Client: The target is an acetyltransferase (GNAT) family protein from Marinobacter: MTNRVATEIQYLECLAQDPAASSGVWDILKLVDQEFVPPLSAREGTKDVVFGKDSKVIAEPHQYFATMSQQPVFLARIGPEIAGFLSFRRDYPYDAAAFRSSAYVTTIAVAPAFRGRGVANALYEAIEDYVRQAEPNGIVSVRSWSSNSSHLRLLESRGYETRLQLSEDRGPGVDTVIVAKAV

The starting minibinder is: QRRRRRIRRRRVRIFDARGRLVWEAIISFESGSFGYGFGYDSDDDDDENSEQARFEREIARRFREFLRRRRR

Consultant: All structures and binding effects discussed here are predictions, not measurements.

Client: What does the first round, Y36→D/A60→I in the binder, do?

Consultant: Predicted binding is greatly reduced, with no reliable pose. Binder Y36 has no lasting contact to lose, but A60, in the second helix, rests against target D95, where branched isoleucine may not fit.

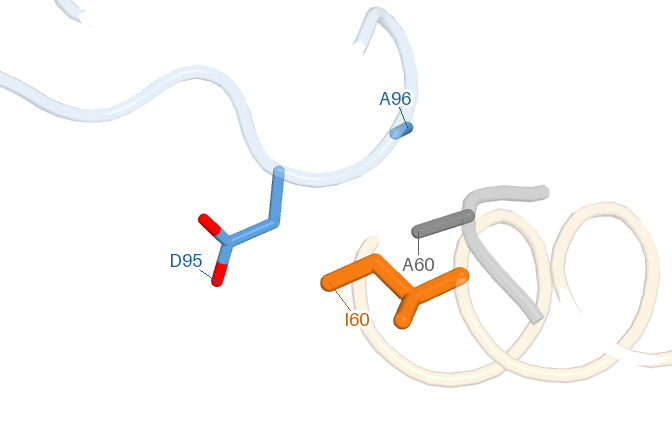
A60→I near target D95 and A96, with the old side chain gray, the new one orange and target residues blue. Dashes in these pictures mark polar contacts in a single prediction; the text goes by what most predictions agree on, which may be fewer bonds.

Client: What about S42→Y/D44→Q, in the first helix?

Consultant: This is expected to enhance affinity, and it becomes the template, our best design so far. The pose shifts. Binder position 42 loses its hydrogen bond to target R43, while 44 keeps touching target T67 but gives up a salt bridge with R89. These losses don't explain the gain.

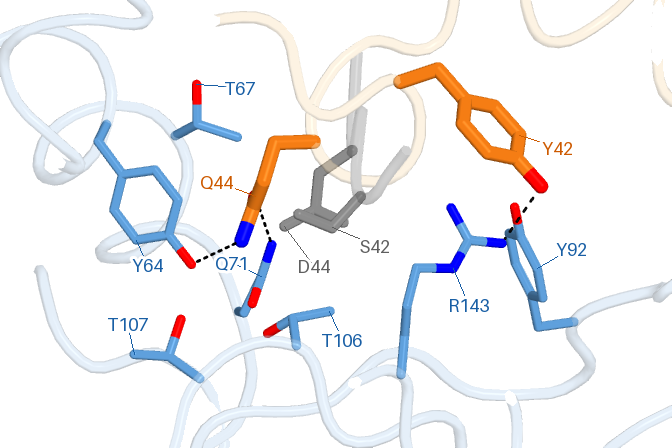
S42→Y/D44→Q, with target Y64, T67 and T106.

Client: And R11→S/I59→S/A60→D?

Consultant: It is predicted to impair binding severely, leaving no dependable pose. Binder R11 bonds to target S167 through its backbone, which serine could also do. I59→S likely sacrifices hydrophobic packing on target A96, and A60→D would put an acid beside target D95.

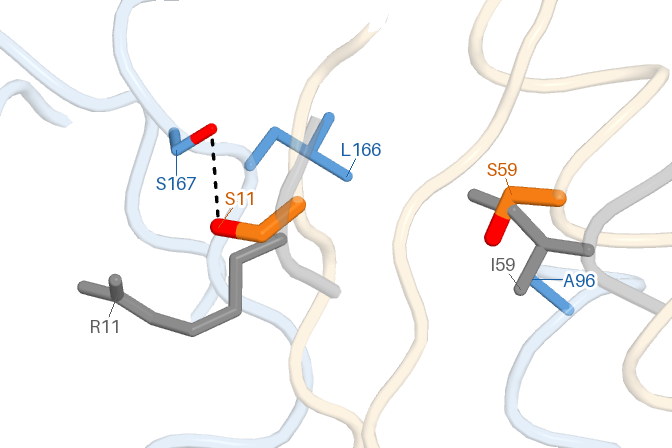
R11→S and I59→S, with target A96, L166 and S167.

Client: How does F15→A/D41→Y/E56→F fare?

Consultant: Predicted binding is reduced, and the pose moves. Binder A15 keeps the backbone bonds to target R163 but loses the ring's packing on T162 and R163. Salt bridges from binder D41 and E56 to target R43 and R143 also go. In exchange, Y41 only grazes target E44, and F56 meets L166.

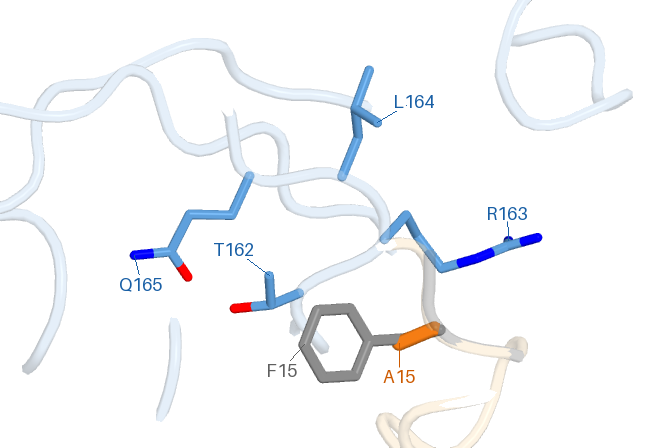
F15→A, with target T162 and R163.

Client: What happens with D16→A/Q44→E?

Consultant: The pair is expected to reduce affinity sharply, and no convincing pose emerges. In the template, binder D16 only brushes target T162 and R163, and Q44 lies against T67. Since the starting design accommodates an acid at 44, charge alone is an unconvincing explanation.

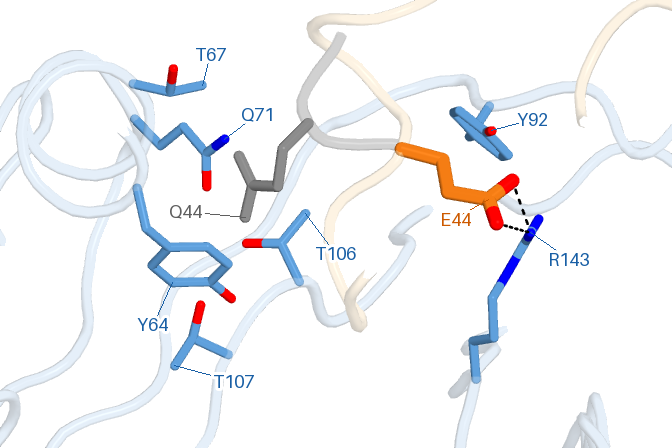
Q44→E, with target Y64, T67 and Q71.

Client: And F15→N/D41→V?

Consultant: Predicted binding is heavily reduced, without a credible pose. Asparagine lacks the broad ring that binder F15 lays on target T162 and R163, and valine cannot replace D41's salt bridge to target R43. Either could matter.

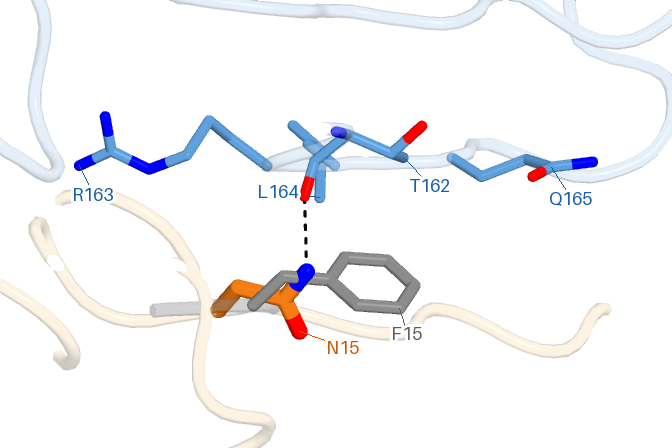
F15→N, with target T162 and R163.

Client: What comes of D41→G/Q52→R?

Consultant: Predicted binding is improved, making this the template. In a shifted pose, binder R52 forms a salt bridge with target D169, where glutamine made a hydrogen bond. G41 gives up the bridge to target R43, and binder R11 loses one bond to S167. The new charge pair may outweigh these losses, or glycine may let the loop settle.

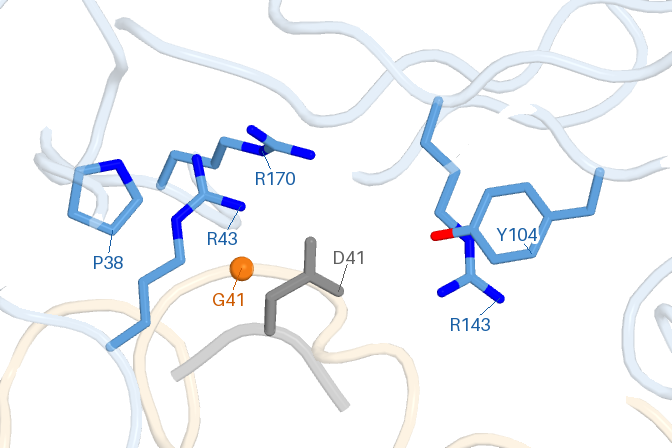
D41→G, with target P38, R43 and R170.

Client: How about R8→V/D45→E/E48→P?

Consultant: These mutations are predicted to improve binding and are carried forward. Binder D45 hydrogen-bonds to target T67, whereas the longer E45 pairs with R89 and R143 and bonds to Y104. As the pose shifts, binder Y40 reaches target D169 and Y42 bonds to Y64 and the T106 backbone, though binder R13 and Q44 lose packing. Binder positions 8 and 48 make no steady contact but could influence shape, so the credit cannot be assigned.

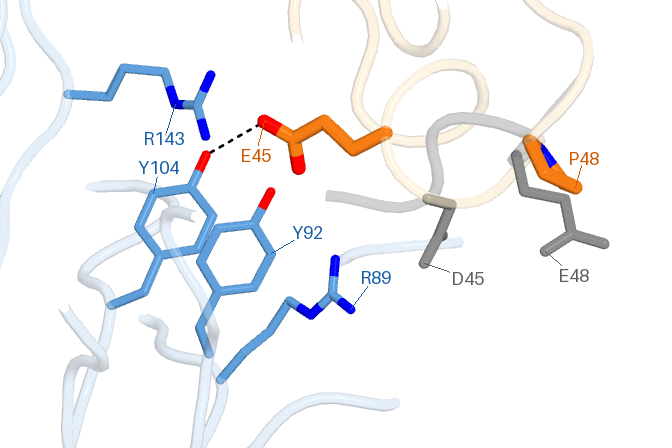
D45→E/E48→P, with target R89, Y104 and R143, and the old binder overlaid on the new pose.

Client: What does V12→W/R13→L/Y42→M do?

Consultant: It is expected to reduce affinity greatly. Binder W12 still touches target L166, but binder F55 no longer does, suggesting that tryptophan crowds it out. L13 retains the backbone bond to target Q165. M42 packs around target Y64 and T67 but lacks tyrosine's hydrogen bonds.

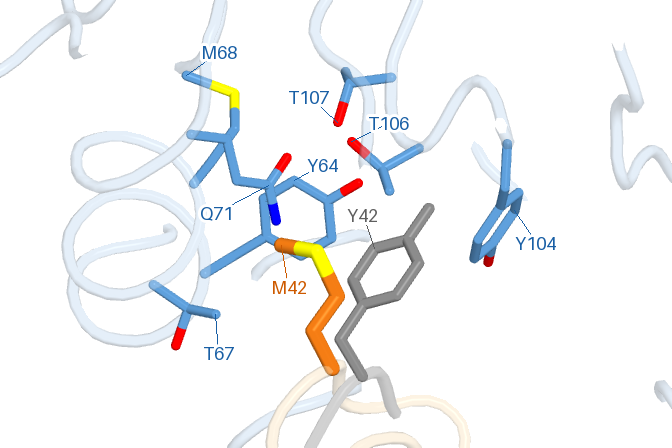
Y42→M, with target Y64, T67, M68 and T106.

Client: And G32→P/F63→L?

Consultant: Predicted binding is much reduced. Binder F63 sits against target A98, which the smaller leucine scarcely reaches. Position 32 touches the target in neither form, but proline may strain that binder loop. The pose moves, and binder Y42 loses its hold on target Y64 and its bond to T106.

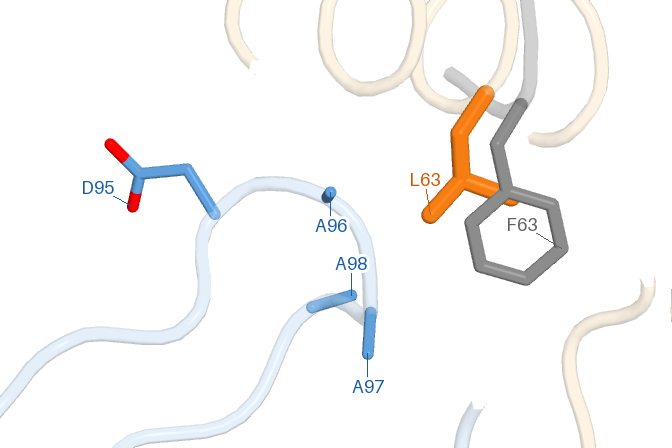
F63→L, with target D95, A96 and A98.

Client: What about Y40→H/E45→Q?

Consultant: Predicted binding is essentially unchanged, so the template stays. Binder position 40 trades target D169 and R170 for P38. Neutral Q45 loses both salt bridges and the contact with target Y104, and binder Y42 loses its hydrogen bonds. Those interactions therefore look dispensable, unless histidine compensates.

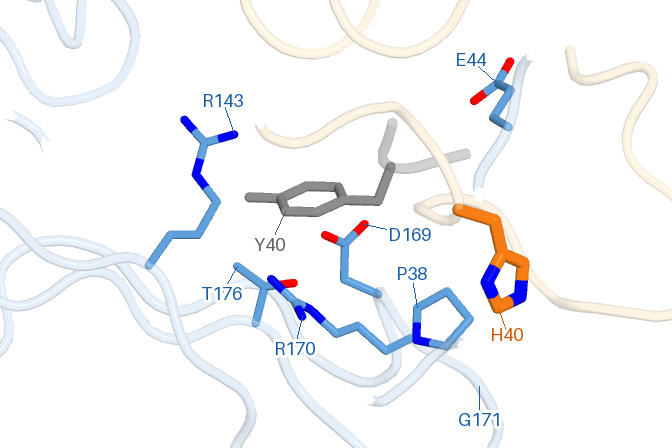
Y40→H, with target P38, D169 and R170.

Client: How does R10→T/S31→V fare?

Consultant: Expected affinity is about the same, and the template is kept. Binder R10 lies against target E168 and bonds to its backbone, while threonine meets L166 instead. Position 31 has no steady contact either way. The pose shifts, pulling binder Y40 off target D169 and R170 at no evident net cost.

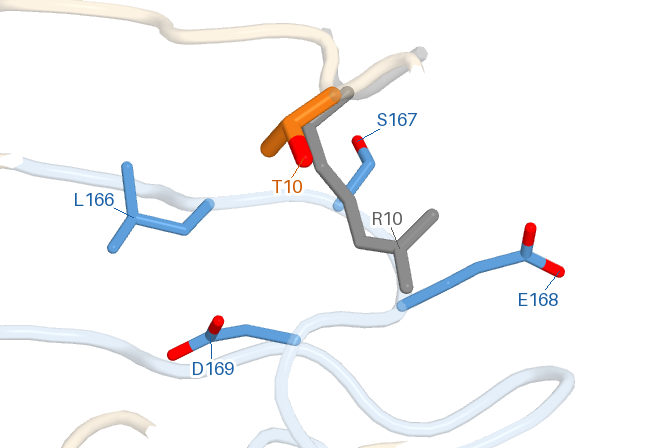
R10→T, with target L166 and E168.

Client: And I14→D/E45→M?

Consultant: This is predicted to impair binding badly, with no trustworthy pose. Binder I14 packs against target A97 and L164, a nonpolar spot ill suited to a charge. Methionine cannot make E45's salt bridges, but their loss is tolerated with glutamine, so I14→D is the likelier cause.

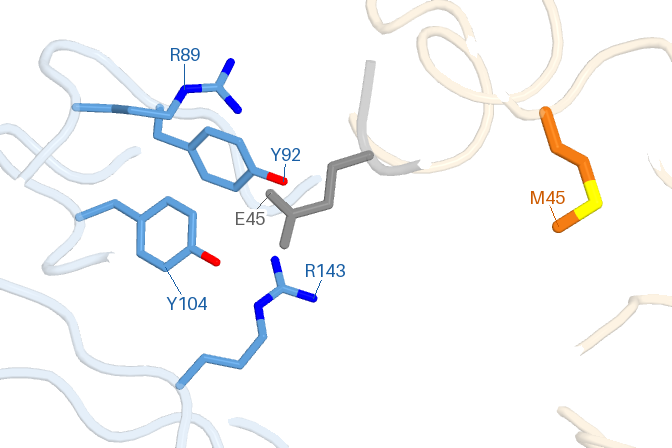
E45→M, with target R89, Y104 and R143, and the variant overlaid on the template's pose.

Client: What happens with Y42→D/E56→K?

Consultant: Predicted binding is roughly unchanged, leaving the template in place. Binder D42 touches target Y104 in place of Y64, T67 and T106, and K56 turns a salt bridge with target R143 into a meeting of like charges. New contacts may compensate: binder Y36 reaches target G171 and P172, and binder G37 makes a backbone bond with D169.

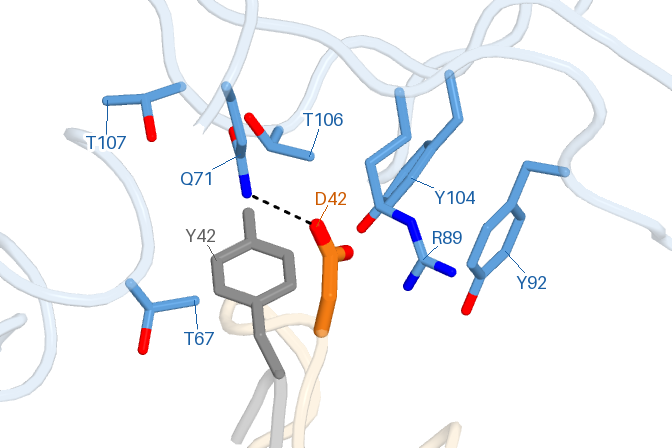
Y42→D, with target T67, Y104 and T106.

Client: And F15→Q/E56→P?

Consultant: A large reduction in affinity is expected, and no reliable pose is found. Glutamine removes the binder's ring from target T162 and R163. Since lysine is tolerated at 56, proline more plausibly does harm by disrupting the helix than by losing the bridge to target R143.

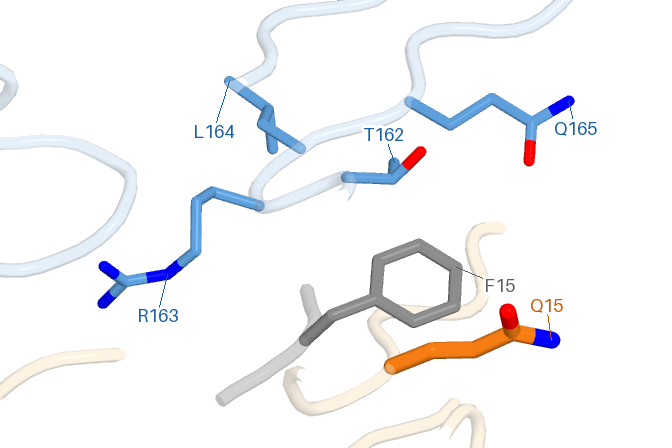
F15→Q, with target T162 and R163, and the variant overlaid on the template's pose.

Client: Which design comes out best?

Consultant: The round eight template, carrying R8→V/D41→G/S42→Y/D44→Q/D45→E/E48→P/Q52→R. Its predicted binding is greatly improved over the start, and its interface is modelled with confidence. Its sequence is: QRRRRRIVRRRVRIFDARGRLVWEAIISFESGSFGYGFGYGYDQEDDPNSERARFEREIARRFREFLRRRRR

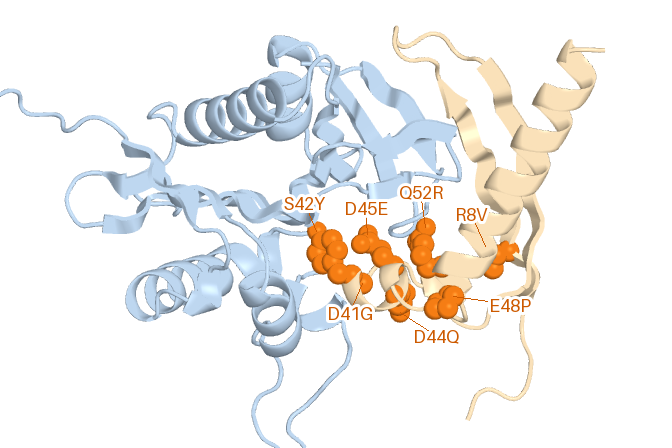
The final complex, with the target pale blue, the binder pale orange and side chains that differ from the start as orange spheres.

Client: So what does this target want from a binder?

Consultant: The predictions favor a strand that pairs binder residues 11, 13 and 15 with the backbone of target S167, Q165 and R163. Its side chains should be hydrophobic and suitably sized: valine at 12 against target L166, isoleucine at 14 against A97 and L164, and phenylalanine at 15 against T162 and R163. The second helix adds F55 on target L166, and I59, a small A60 and F63 along target D95 to A98.

Around that core, the predictions favor binder R52 opposite target D169, together with G41. Binder E45 and E56 suit the target's arginines, but they appear replaceable, as do R10, Y40 and Y42.

Avoid polar or smaller residues in the hydrophobic core, extra bulk at binder 12 or 60, and proline at 32 or 56. Every round changes several residues together, so each single-position preference remains an inference.